Substitutions in a minibinder against a probable methylated-DNA--protein-cysteine methyltransferase

The target was a probable methylated-DNA--protein-cysteine methyltransferase from Megamimivirinae.

Target sequence: MKIEIIETKIGLVKIIYDDTQTKIISVMFIDSSKIKPVKNSLSGLHKYFKGQNDYFTNLDLELKGTPFQRKVWKQILEIPFGETRTYSDIAMAIGNPKAVRAVANACGANPIAIIVPCHRVVGKNNDGGYEYGLEKKLWLLDFEKKNTQ

Starting binder sequence: ESARERRRRAILFFFRQIVKLAMREGEELTLASIRRKLRRFARIYGVDDDEEIEELLAEFLRQMAQ

The predicted pose of the binder on its target:
Amino acid sequence: MKIEIIETKIGLVKIIYDDTQTKIISVMFIDSSKIKPVKNSLSGLHKYFKGQNDYFTNLDLELKGTPFQRKVWKQILEIPFGETRTYSDIAMAIGNPKAVRAVANACGANPIAIIVPCHRVVGKNNDGGYEYGLEKKLWLLDFEKKNTQ
Amino acid sequence: ESARERRRRAILFFFRQIVKLAMREGEELTLASIRRKLRRFARIYGVDDDEEIEELLAEFLRQMAQ
């Protein structure tokens, strides 16, 4: 298992890979680390933070979760850079329009922040929540909006 | 590198993840069903041209064969 840290304008990001370094297991914001940050992550995530709206990684994602969580994350993967969907939009897309709160909970359980872009899911009349705090969510949304032109 | 090429790379990466999730759930995928899924997905990114869809499909299949 390999771990990388990158330093961003909104904090440290920890990236965890599988033993073969062919899959990303986890991406999370963290408060501190003893691991020295790298400038160029194997994931390519540092390019996202430079404003690259077509960022991608050559690595697969390992998305462990319940079947319901995976359905939600599959829909979230469809949201392009600089766009948003509501929790209700996601609930309708998975065929369970009444499951809005459960969708929000699945968004919070997202193991791979940014790449699986749960920050792009918002409330109908509000910004919604974010596992790592509303300030980071708003920064990411604003950052993406500024970099889509 | 053009905006079209960057968009293609993004489509292929995310579509690959979506298809791998479907396969993990035991969904039986045929060439026809993959093409339908790709067309629906690519339309979200503004790609609706039949020729471009077939180019994306061919590249997706090459990537998955590795």

All structures and binding effects described here were computed, and none was measured.

(1) Phe14Ile + Lys20Thr + Glu25Pro was predicted to bind worse than the starting binder, which remained the parent. On the binder's first helix, Phe14 had rested against target Leu77, and Lys20 had formed a salt bridge with target Asp60. The mutant could not be placed reliably on the target. Threonine cannot supply that charge pair and proline tends to break helices, so either may have contributed.

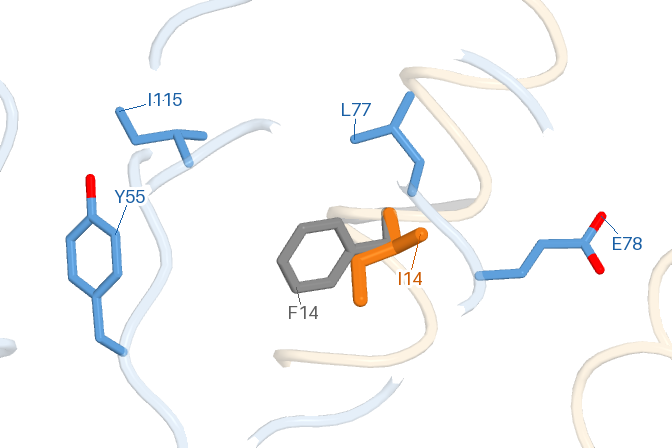
Phe14Ile, overlaid on the parent's pose, with the old side chain in gray, the new one in orange and target Tyr55, Leu77, Glu78 and Ile115 in blue. Dashes in these pictures mark polar contacts in a single prediction; the description keeps to bonds found in a majority of the models.

(2) Phe14Ser increased predicted affinity, and this mutant became the parent. Serine kept little of the ring's contact with target Leu77, while binder Arg16 gained a hydrogen bond to the backbone of target Leu59. That bond may have compensated, but the contacts at position 14 itself did not explain the gain.

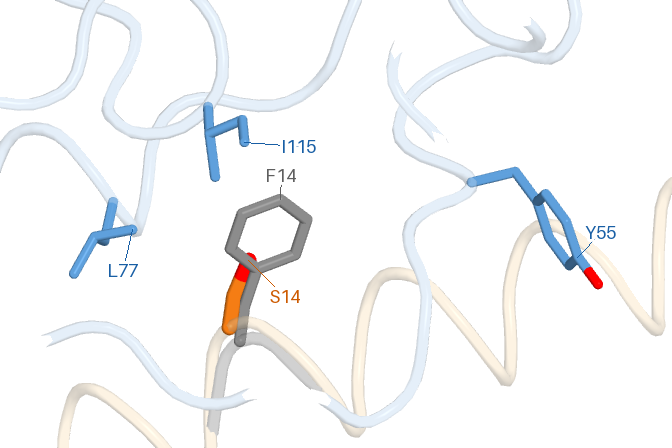
Phe14Ser beside target Tyr55, Leu77 and Ile115.

(3) Ser14Phe + Arg24Glu was favored by the calculation and carried forward. The restored Phe14 lay against target Tyr55 and Leu77. Binder Arg24 had hydrogen-bonded to the backbone of target Leu63 but sat near the like charge of target Arg70, whereas Glu24 formed a salt bridge with that arginine. The new parent differed from the start only by Arg24Glu, so its advantage over the start probably came from turning repulsion into attraction.

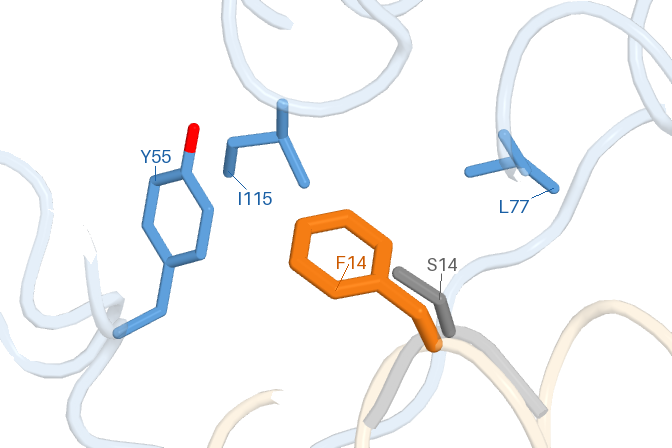
Ser14Phe with target Tyr55, Leu77 and Ile115.

(4) Arg16Leu was inferior to the parent by the score and was not kept. Arginine had provided a salt bridge to target Asp60 and a hydrogen bond to the backbone of target Leu59. Leucine could form neither and only grazed Asp60, suggesting that this acidic loop suited a positively charged hydrogen-bond donor.

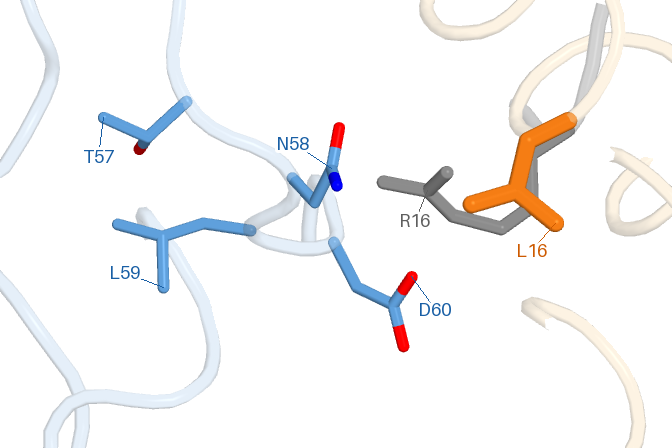
Arg16Leu next to target Thr57, Asn58, Leu59 and Asp60.

(5) Ala22Ser + Ile44Arg + Asp48Glu was predicted to bind better and replaced the parent. Ser22 hydrogen-bonded to target Lys74, which alanine had scarcely reached. On the binder's second helix, Arg44 exchanged isoleucine's packing against target Pro80 for a salt bridge with target Glu78, despite approaching the positive target Arg85. Binder loop residue 48 made no lasting contact in either form. The new polar contacts were plausible sources of the gain, though neither was tested alone.

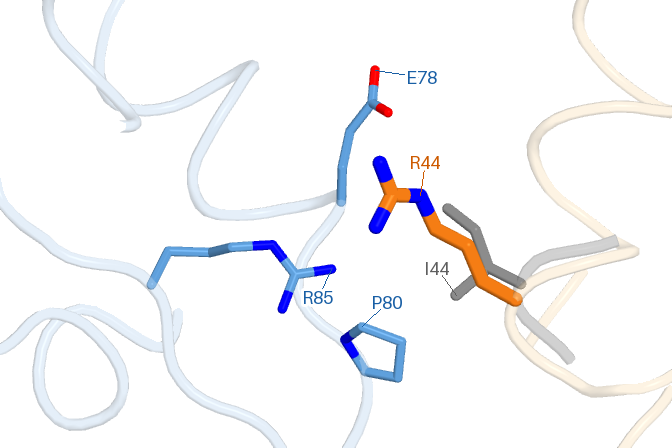
Ile44Arg among target Glu78, Pro80 and Arg85.

(6) Ser22Ala + Tyr45Asn left predicted affinity about the same, and the parent was retained. Ala22 gave up the hydrogen bond to target Lys74, binder residue 45 stayed at the fringe of target Pro80, and binder Glu25 gained packing against target Lys71. Either the Ser22 bond mattered little or the other changes offset its loss.

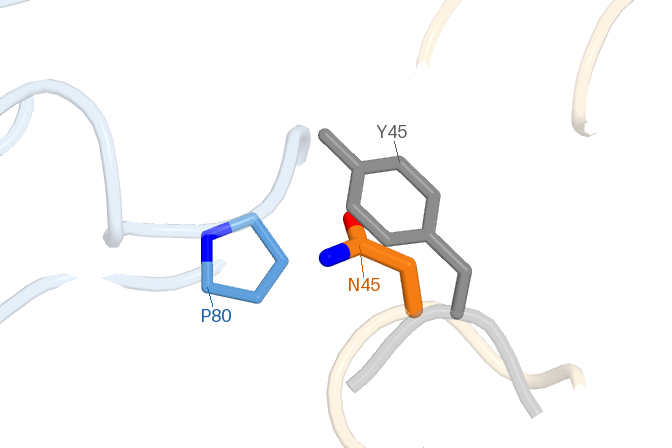
Tyr45Asn near target Pro80.

(7) Glu1Val + Arg6Lys + Gln17Asn was strongly disfavored by the calculation and was set aside. Asn17 preserved glutamine's packing and backbone hydrogen bond at target Leu61 but lost the bond to target Asp60, perhaps because it is one methylene shorter. Arg6 had lain against target Gln52 and Asp54, whereas lysine only brushed Gln52. Val1 lost a marginal contact with target Tyr55. The losses at binder positions 6 and 17 seemed the likelier causes.

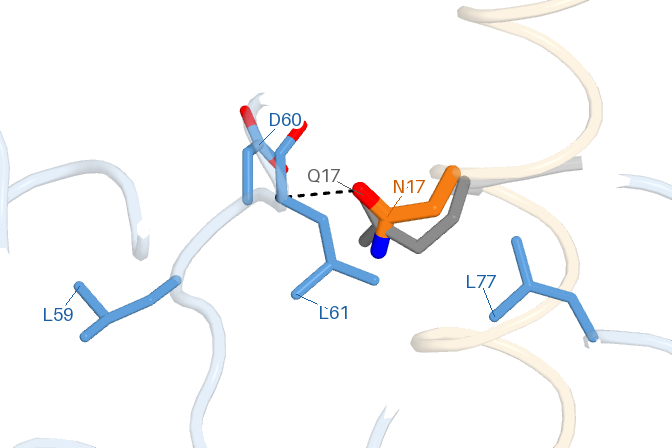
Gln17Asn with target Leu59, Asp60, Leu61 and Leu77.

(8) With Ile18Val, predicted affinity decreased, and the parent stood. Isoleucine had spanned Lys74, Leu77 and Glu78 on a target helix, while valine reached only Lys74. Both side chains are hydrophobic and beta-branched, so the cost probably reflected the reach lost with a single carbon.

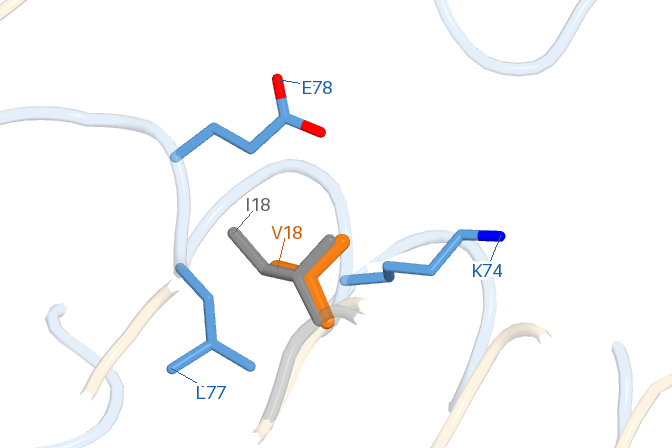
Ile18Val facing target Lys74, Leu77 and Glu78.

(9) Ala10Leu + Gln17Val + Glu25Asp was predicted to bind far worse than the parent. Leu10 added packing against target Asp54 and Phe56, and Asp25 paired with target Arg70 as well as Lys74. Val17, however, contacted target Leu61 and Leu77 without glutamine's hydrogen bonds. Binder Phe13, Arg16 and Ile18 also lost contacts with target Ile115, Leu59 and Glu78, respectively. These losses apparently outweighed the additions.

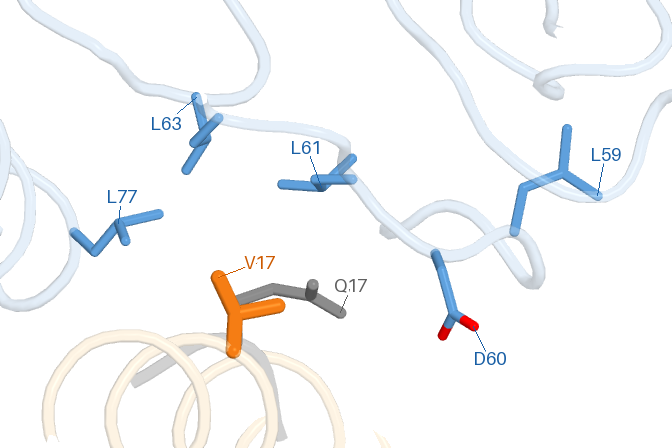
Gln17Val amid target Leu59, Asp60, Leu61, Leu63 and Leu77.

(10) Ala10Leu + Gln17Val + Lys20Ile was far inferior by the score and was discarded. No dependable bound arrangement emerged, so new contacts could not be assigned. In the parent, both Gln17 and Lys20 had engaged target Asp60, and nonpolar replacements may have left that carboxylate short of partners. A cost from the bulkier Leu10 could not be excluded.

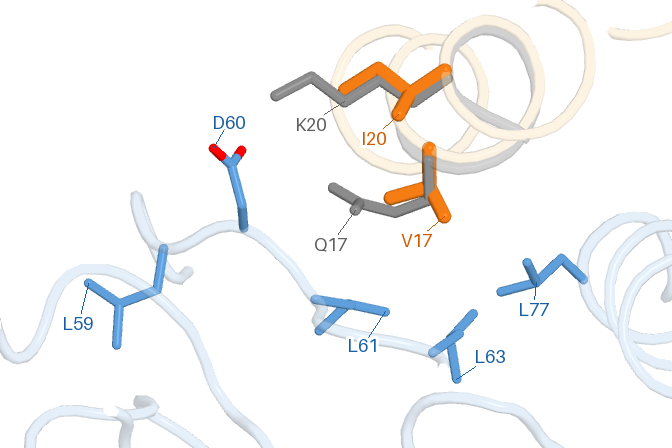
Gln17Val + Lys20Ile with target Leu59, Asp60, Leu61, Leu63 and Leu77.

(11) Glu1Tyr + Ala10Ser + Tyr45Asn was superior by the score and became the parent. Tyr1 settled against target Phe56, whereas glutamate had only skimmed target Tyr55. Ser10 turned alanine's faint contact with target Asp54 into packing and hydrogen-bonded to the Tyr55 backbone. Asn45 remained peripheral, which pointed to positions 1 and 10 without separating them. Elsewhere, binder Glu25 gained packing with target Lys71, Arg16 lost its bond to target Leu59, and Lys20 lost its packing against target Asp60.

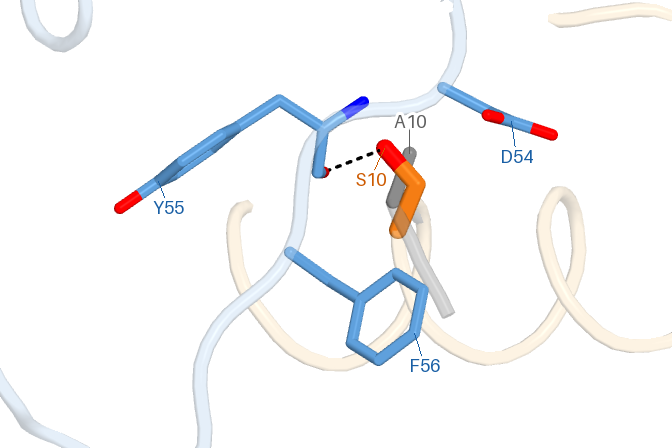
Ala10Ser alongside target Asp54, Tyr55 and Phe56.

(12) For Ser10Asn + Phe41Leu + Asn45Gln, predicted affinity decreased sharply relative to the parent. Asn10 still met target Asp54 but lacked the backbone bond to target Tyr55. Binder Phe13 and Phe14 both lost Tyr55, and Phe14 also lost target Ile115. Leu41 kept contact with target Glu78, and Gln45 reached target Pro80. The larger residue at position 10 may have unsettled the nearby aromatic packing, although the substitutions were not separated.

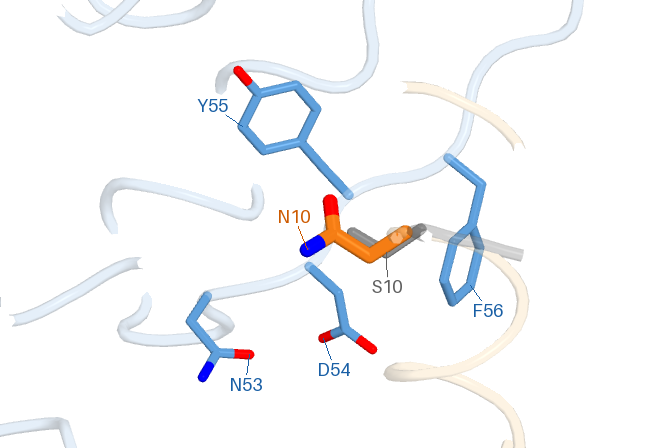
Ser10Asn with target Asn53, Asp54, Tyr55 and Phe56.

(13) Phe13His was predicted to bind far worse, leaving the parent in place. Phenylalanine had nestled among target Tyr55, Phe56, Thr57, Leu61 and Ile115. Histidine retained only Thr57, adding a hydrogen bond to its backbone. The smaller, more polar ring was evidently a poor match for this largely hydrophobic patch, and the new bond did not make up the difference.

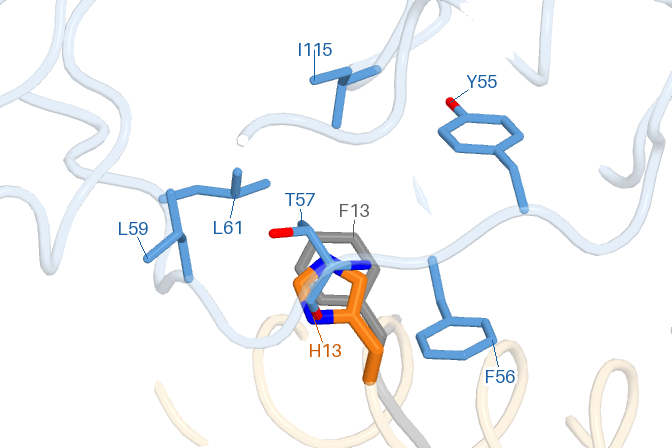
Phe13His among target Tyr55, Phe56, Thr57, Leu59, Leu61 and Ile115.

(14) Gln17Leu + Leu21Gln + Phe41Ala was heavily disfavored by the calculation and was dropped. Its position on the target was too uncertain to interpret. In the parent, Gln17 had hydrogen-bonded to target Asp60 and Leu61, Leu21 had packed between target Leu63, Arg70 and Lys74, and Phe41 had leaned on target Glu78. Swapping polar and nonpolar character while removing a ring could have disrupted any of these contacts.

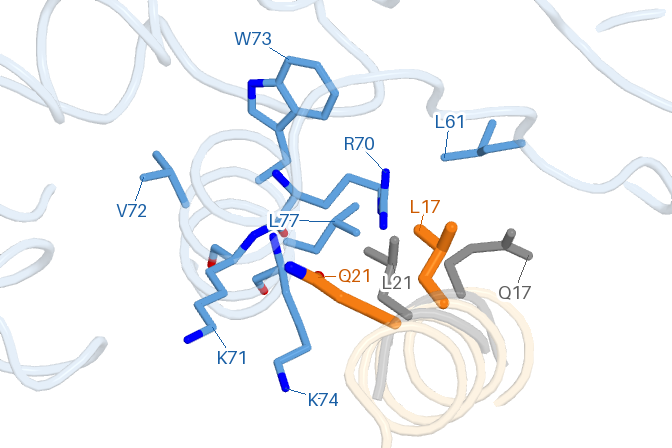
Gln17Leu + Leu21Gln, overlaid on the parent's pose, with target Leu61, Arg70 through Lys74, and Leu77.

(15) Phe14Tyr + Glu27Met + Arg44Pro was markedly inferior to the parent by the score. Tyr14 maintained packing with target Tyr55, Leu77 and Ile115 and added a hydrogen bond to the Ile115 backbone. Met27 and Pro44, however, removed salt bridges to target Lys74 and Glu78, respectively. Those losses, possibly with distortion of the binder's second helix by proline, offered the likeliest explanation for the large drop.

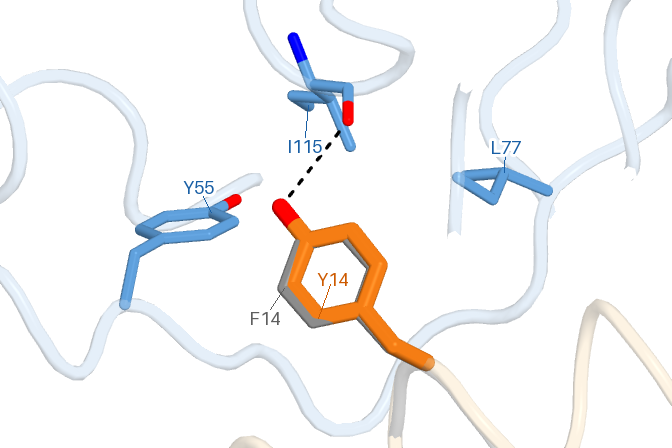
Phe14Tyr against target Tyr55, Leu77 and Ile115.

(16) Ser10Gly + Arg44Gln + Glu51Ala decreased predicted affinity and was not adopted. Gly10 lost the hydrogen bond to target Tyr55 and most contact with target Asp54, and neutral Gln44 lost the salt bridge to target Glu78. Residue 51, on the binder's third helix, had no persistent target contact before or after, so the first two substitutions were the more probable causes.

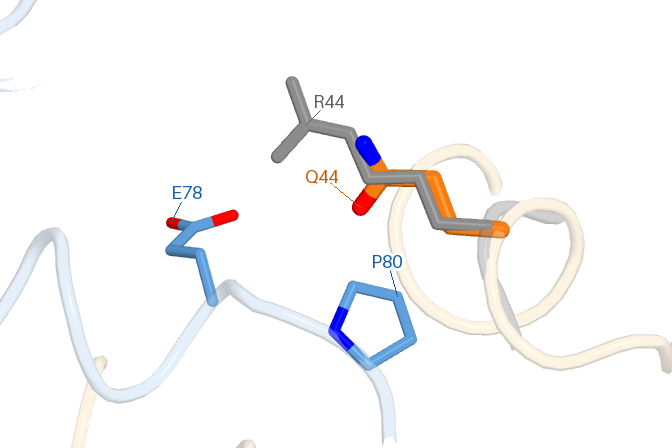
Arg44Gln near target Glu78 and Pro80.

Mutant 11 was the best design overall and was predicted to bind far better than the start, with a confidently modelled interface. It carried Glu1Tyr + Ala10Ser + Ala22Ser + Arg24Glu + Ile44Arg + Tyr45Asn + Asp48Glu.

Final binder sequence: YSARERRRRSILFFFRQIVKLSMEEGEELTLASIRRKLRRFARRNGVEDDEEIEELLAEFLRQMAQ

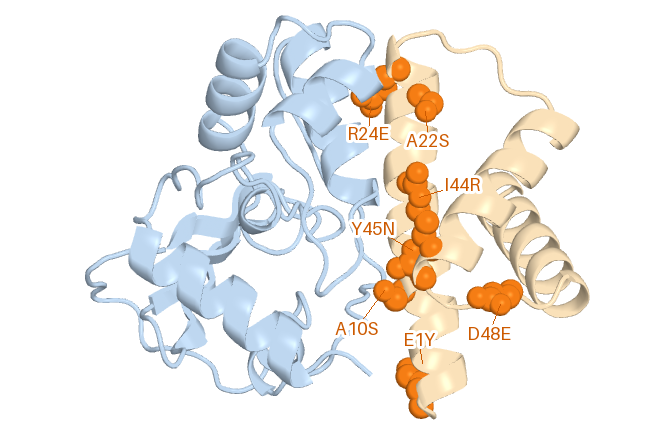
The final complex, with the target in pale blue, the binder in pale orange and side chains that differ from the start as orange spheres.

The predictions favored an interface carried mainly by the binder's first helix. Single substitutions gave the clearest preferences: a nonpolar aromatic ring at position 13 for the patch around target Phe56, Leu61 and Ile115, arginine at 16 for target Asp60, the full reach of isoleucine at 18 for target Leu77, and an acidic residue at 24 opposite target Arg70.

Less directly, combined substitutions supported a small hydroxyl side chain at binder position 10, glutamine at 17 to hydrogen-bond with target Asp60 and Leu61, hydrophobic residues at 21 and 41, arginine at 44 for target Glu78, and possibly an aromatic residue at 1. Binder position 14 did not require a ring, and positions 45, 48 and 51 had little contact with the target. The calculations argued against polar or shorter replacements at 13 and 18, against removing the partners of target Asp60 and, more tentatively, against proline in either contacting helix.